The target is a DUF3106 domain-containing protein from an unclassified Lysobacter.

Target sequence: MRLDRRLWGVACAVIVLSACTKNAGTRVDNVGEADPNYVQAVAATVQQRQANTLQMQFSALPAAEQNAVRAAAQSFATLSTDKQQVMRAEFEALDDVTRRGYLLGPTLGRAWPHLQPAFGYVPESERAAVLAMLRGLDREHLSSLERVAWRTPVDQREALRAKLLSMSATERNTWLFEQSF

Starting minibinder: MSFFDSLSEEELWEIFDEVLETSSDEERAEFFEEFSKSKKGSKILRFFQFQMLAWGDDPNLSSLLQ

All structures and binding outcomes here are computed predictions, and none was measured in an experiment.

The first design, R46Y+W55Q, was predicted to bind far worse than the starting minibinder and had no reliable placement on the target. The binder's Arg46 had formed a salt bridge with target Glu90, while its Trp55 had nestled among target Gln57, Phe58, Leu61, Val69 and Leu103. Tyrosine lacks the charge and glutamine lacks the broad nonpolar ring, so either replacement could have been responsible.

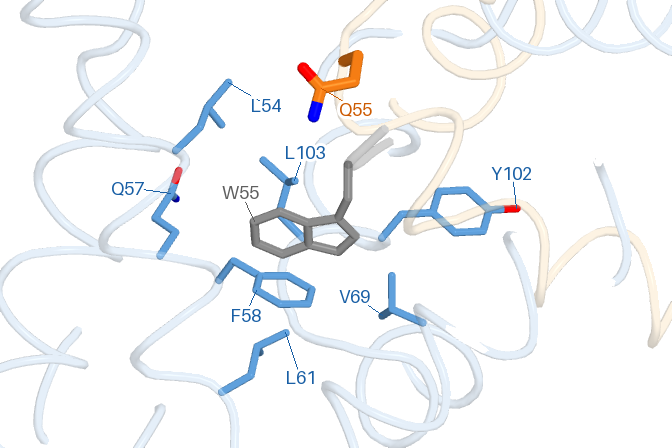
W55Q overlaid on the earlier pose near target Phe58, Leu61, Val69 and Leu103, with the old side chain gray, the new one orange and target residues blue. Each close-up shows one of several predicted models, with close polar atoms joined by dashes; some don't hold up in repeat predictions, and the text doesn't count them.

D17E+A54E was predicted to be strongly deleterious, leaving the binding mode uncertain. On the binder's first helix, Asp17 had paired with target Arg110, and glutamate preserved that charge. Ala54, on its third helix, had sat against target Phe91 and Tyr102, where a larger, charged side chain was probably harder to accommodate.

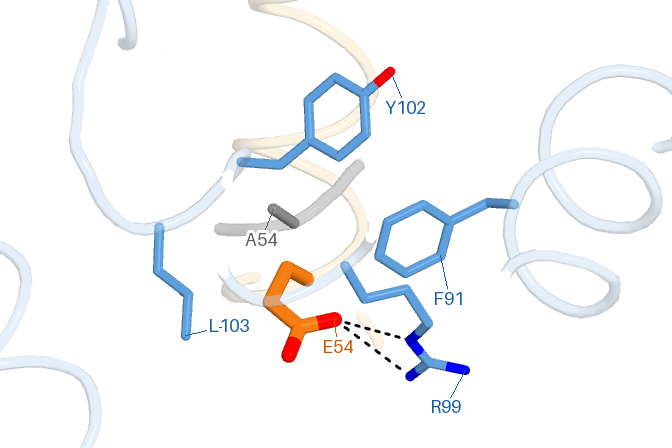
A54E beside target Phe91, Tyr102 and Leu103.

With A29E+L65T, the modelled interface improved. Glu29, on the binder's second helix, only grazed target Thr78, and Thr65 in its tail gave up leucine's contacts with target Phe58 and Ala73. The replaced residues thus offered little explanation, although the binder's Gln51, Trp55 and Asp57 gained packing against target Ala72, Leu54 and Arg88, respectively. Both replacements were kept, and this became the working design.

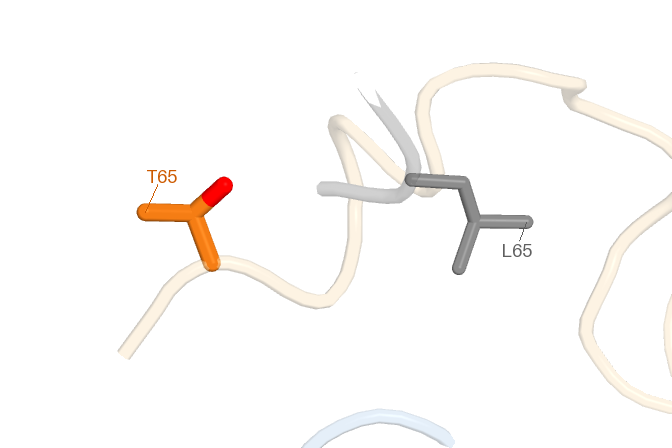
L65T with the old binder overlaid on the new pose and no target residue near enough to draw.

Q51N+L61V reduced predicted binding. The binder's Gln51 had donated a hydrogen bond to the backbone of target Tyr102. The shorter asparagine still touched Tyr102 and Pro106 but lost that bond, along with target Ala72 and Gly105. In the binder's tail, Val61 no longer reached target Val69, Arg70 and Ala73. Side-chain length may have mattered at both positions.

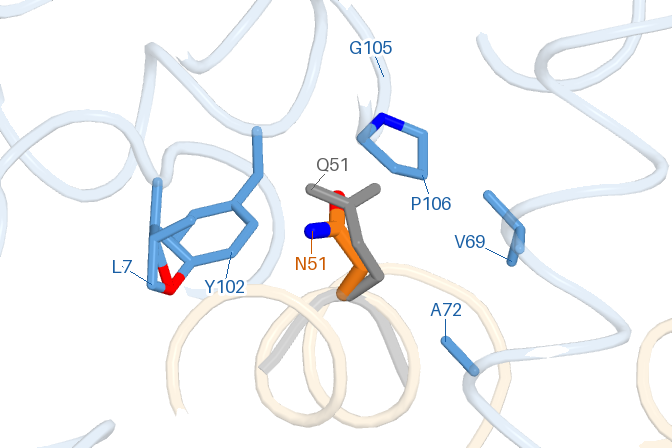
Q51N near target Ala72, Tyr102, Gly105 and Pro106.

The predicted effect of L61V+S63G was negative. Binder Val61 traded leucine's packing for a backbone hydrogen bond to target Gln55, which Ser63 had brushed and Gly63 did not. The binder shifted, and its Gln51 lost the bond to target Tyr102. The shorter Val61 was a plausible cause, though glycine could also have loosened the tail.

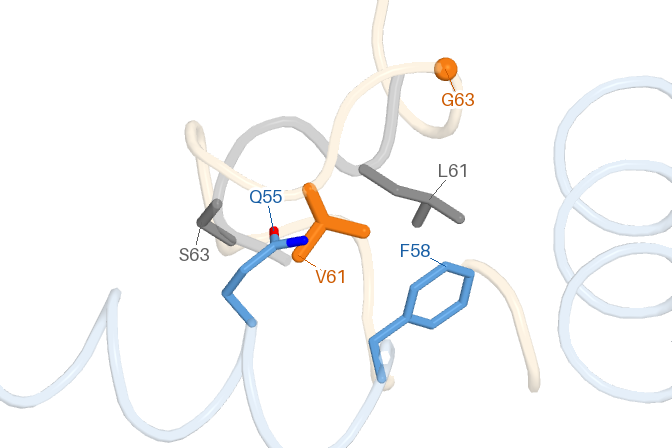
L61V+S63G near target Gln55 and Phe58, with the old binder overlaid on the new pose.

For L53D+D57Y, predicted binding fell sharply, and no dependable complex emerged. The binder's Leu53 had rested against target Phe76, Met87, Arg88 and Phe91, largely nonpolar surroundings in which aspartate would be costly to bury. Tyrosine at binder position 57, just beyond the third helix, also removed the charge that had paired with target Arg88.

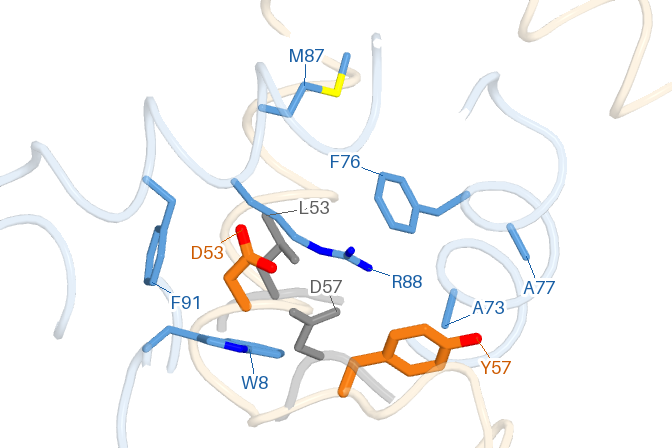
L53D+D57Y near target Phe76, Met87, Arg88 and Phe91.

The modelled interface deteriorated with I44V+W55F+P59G. Binder positions 44 and 59 made little or no target contact before or after. Phe55 retained much of tryptophan's packing but missed target Leu54 and Val69, and the binder moved, drawing its Phe48 away from target Ala71 and Ala72. The smaller ring probably filled its site less well, although losing proline's rigidity may have contributed.

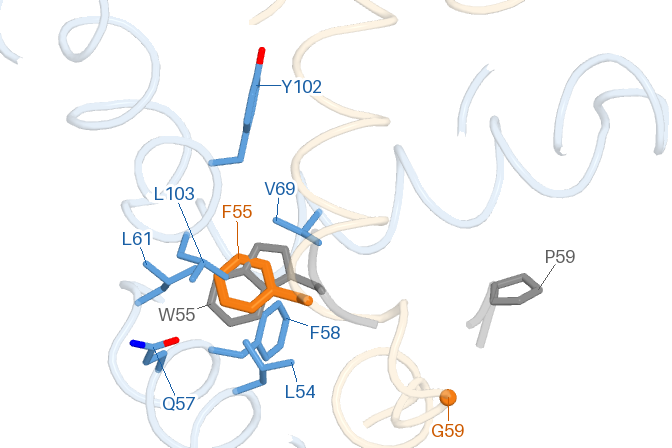
W55F+P59G, with target Leu54, Phe58, Val69 and Leu103 among the residues drawn.

R46W+Q51E+L61V was predicted to bind much worse, and its position on the target could not be established. The binder lost its positive partner for target Glu90 and again had a shortened residue 61. Its Glu51 matched glutamine in length but could not donate a hydrogen bond to the target's Tyr102 backbone. Their separate effects were unresolved.

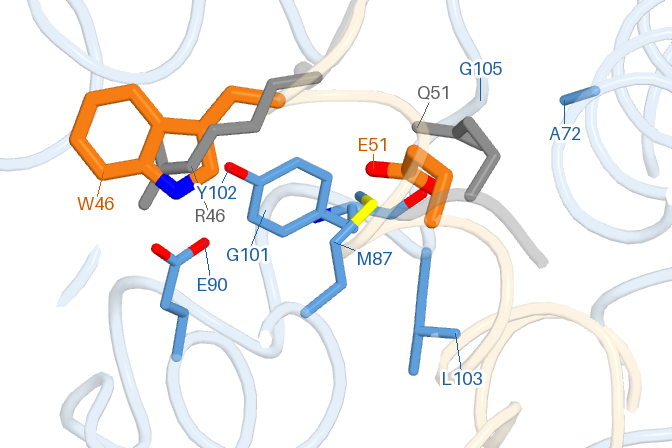
R46W+Q51E overlaid on the earlier pose near target Met87, Glu90 and Tyr102.

F48Y+D57P had a large negative predicted effect. The binder's Tyr48 kept phenylalanine's packing against target Ala71, Ala72 and Ser75 and added hydrogen bonds to the backbone of target Ala68 and Ala72. However, Pro57 lost the salt bridge to target Arg88, the binder shifted, and its Gln51 no longer bonded to target Tyr102. The new hydrogen bonds apparently could not offset these losses.

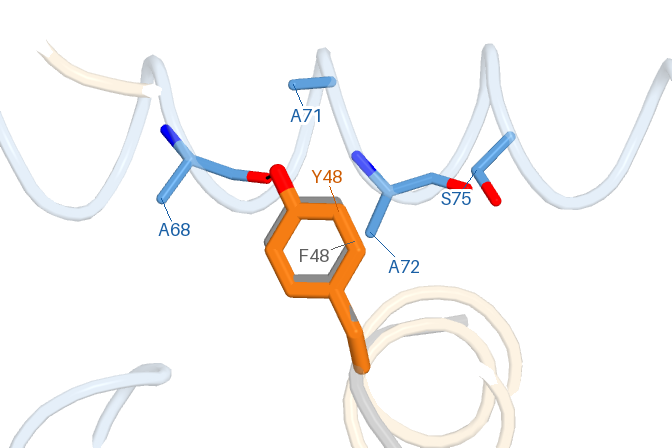
F48Y beside target Ala68, Ala71, Ala72 and Ser75, with the old binder overlaid on the new pose.

L45M+F48I+A54T greatly reduced predicted binding and yielded no trustworthy arrangement. All lay on the binder's third helix, where Leu45 had only skimmed target Ser75. Isoleucine removed the flat ring that had lain over target Ala71 and Ala72, and threonine added bulk against target Phe91 and Tyr102. Both branch close to the backbone, which may have hindered packing and weakened the helix.

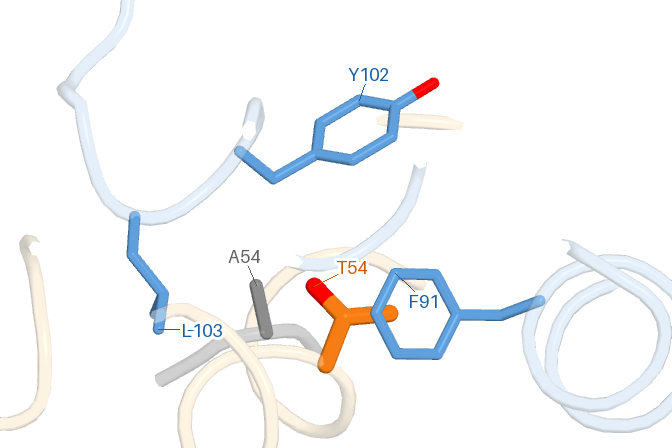
A54T overlaid on the earlier pose beside target Phe91, Tyr102 and Leu103.

E21A+W55F was predicted to be deleterious. Binder position 21 had no persistent target contact with either side chain. Phe55 again fell short of target Leu54 and Val69, and binder Gln51 lost its bond to target Tyr102. Seeing the same lost packing alongside different replacements strengthened the inference that this site needed tryptophan's larger ring.

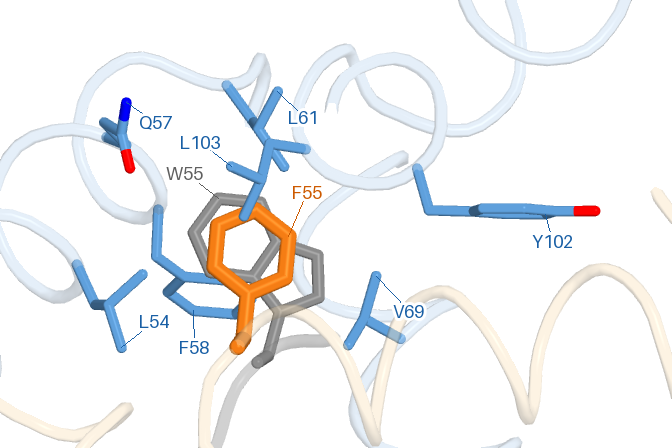
W55F among target Leu54, Phe58, Leu61, Val69 and Leu103.

With E14D+L20V+F47D, predicted binding was improved. On the binder's first helix, Asp14 formed a salt bridge with target Arg139 and Val20 met target Ala68, where neither predecessor had made lasting contact. Binder Asp47 gave up phenylalanine's packing on target Gly109 and Arg110, but stayed against Tyr102 and hydrogen-bonded to it. The nearby arginine may have made an acid welcome there. The binder's Arg28 also gained a hydrogen bond to target Gln74. No single replacement could be credited, and all three entered the working design.

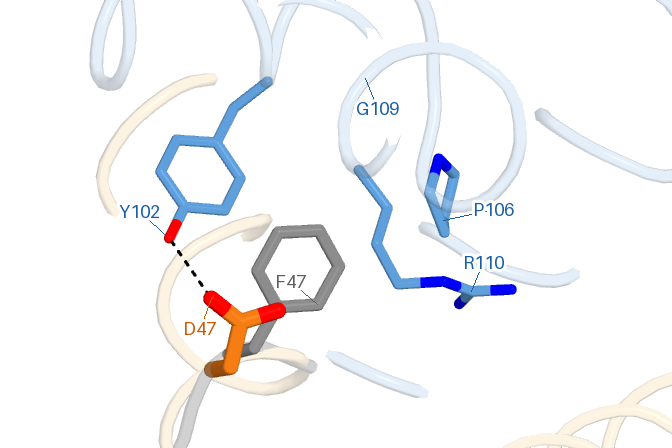
F47D near target Tyr102, Pro106, Gly109 and Arg110.

The modelled interface deteriorated markedly with F32T+D57W+T65H. The binder's Trp57 found packing on target Phe58, Arg70 and Ala73, and His65 hydrogen-bonded to target Gln55. Yet Thr32 lost phenylalanine's contact with target Ser75, and the salt bridges from binder positions 57 and 46 to target Arg88 and Glu90 disappeared. As with tyrosine and proline at position 57, the missing acid was a likely contributor.

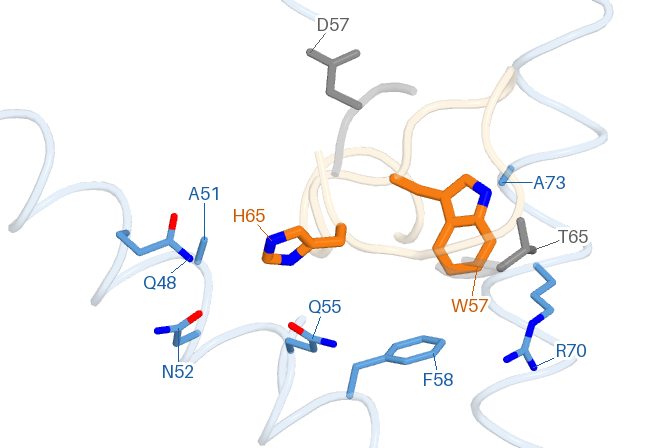
D57W+T65H near target Gln55, Phe58, Arg70 and Ala73, with the old binder overlaid on the new pose.

D14Y+R46K was predicted to be beneficial. The binder's Tyr14 made only glancing contact with target Arg139, so the salt bridge from that position seemed dispensable. Lys46 preserved arginine's salt bridge to target Glu90 and its contact with Met87, while adding packing against Glu90. Unlike the aromatic residues tried there, lysine kept the positive charge, though its share of the gain was not isolated. Both replacements were carried into the working design.

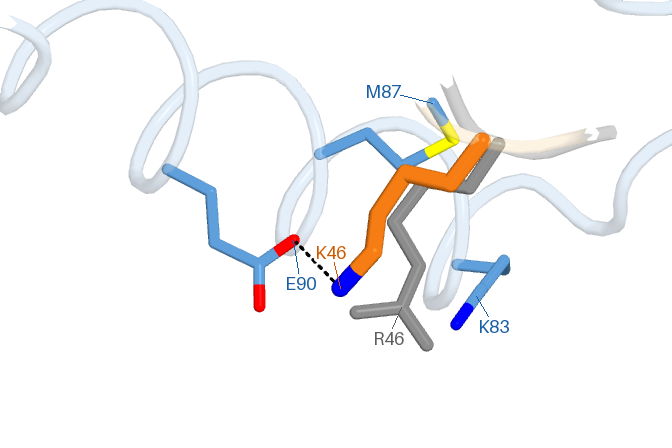
R46K beside target Lys83, Met87 and Glu90.

D17N+Q49Y was predicted to bind far worse. The binder's neutral Asn17 lost aspartate's salt bridge to target Arg110. Its Tyr49 retained glutamine's hydrogen bond to target Ser75 and packing on Phe76 and Met87, and also reached Leu79. Meanwhile, binder Val20 and Arg28 parted from target Ala68, Ala71 and Gln74. The lost charge or the added bulk could have pulled the first two helices out of place.

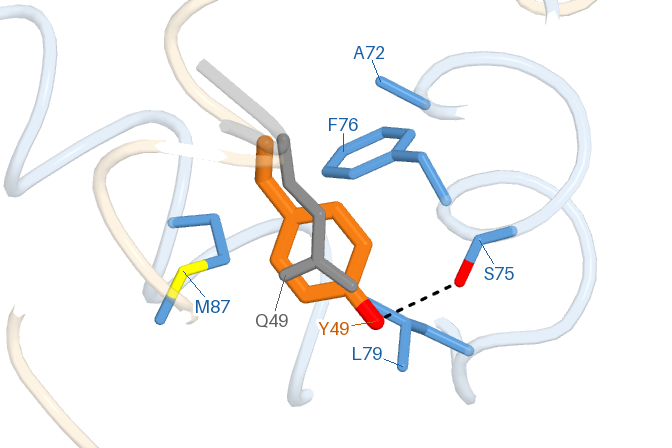
Q49Y among target Ser75, Phe76, Leu79 and Met87.

The best design overall combined E14Y+L20V+A29E+R46K+F47D+L65T. It had a confidently modelled interface and was predicted to bind far better than the starting minibinder.

Final sequence: MSFFDSLSEEELWYIFDEVVETSSDEEREEFFEEFSKSKKGSKILKDFQFQMLAWGDDPNLSSLTQ

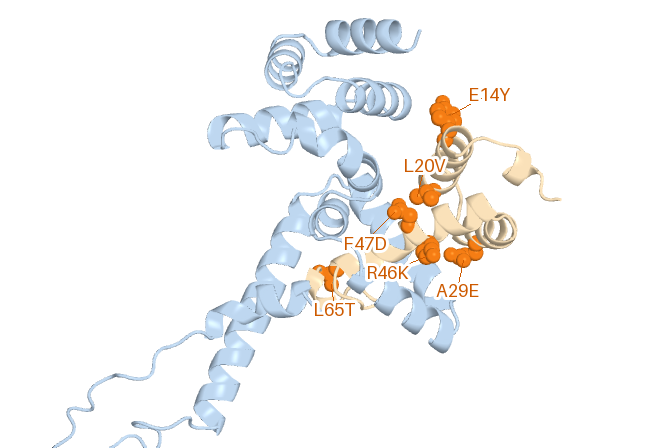
The final complex, with the target pale blue, the binder pale orange and side chains that differ from the start shown as orange spheres.

The predictions favored a binder whose third helix covered the target's nonpolar surface. Its Trp55 supplied a large ring near target Phe58 and Val69, Phe48 lay over target Ala71 and Ala72, and Phe50, Met52, Leu53 and a small Ala54 covered the patch around target Phe76, Met87, Phe91 and Tyr102. Binder Gln51 suited the target's Tyr102 backbone, Gln49 bonded to target Ser75, and Leu61 provided the reach to hold the tail down.

Around this core, the predictions favored a positive residue at binder position 46 for target Glu90, and aspartates at 17 and 57 for target Arg110 and Arg88. An aspartate was also accepted at 47, beside target Tyr102. Because replacements always came in groups, these preferences remained inferences. The changes to avoid appeared to be shrinking binder residues 51, 55 or 61, enlarging 54, burying charge at 53, and trading the salt bridges at 17, 46 or 57 for contacts elsewhere.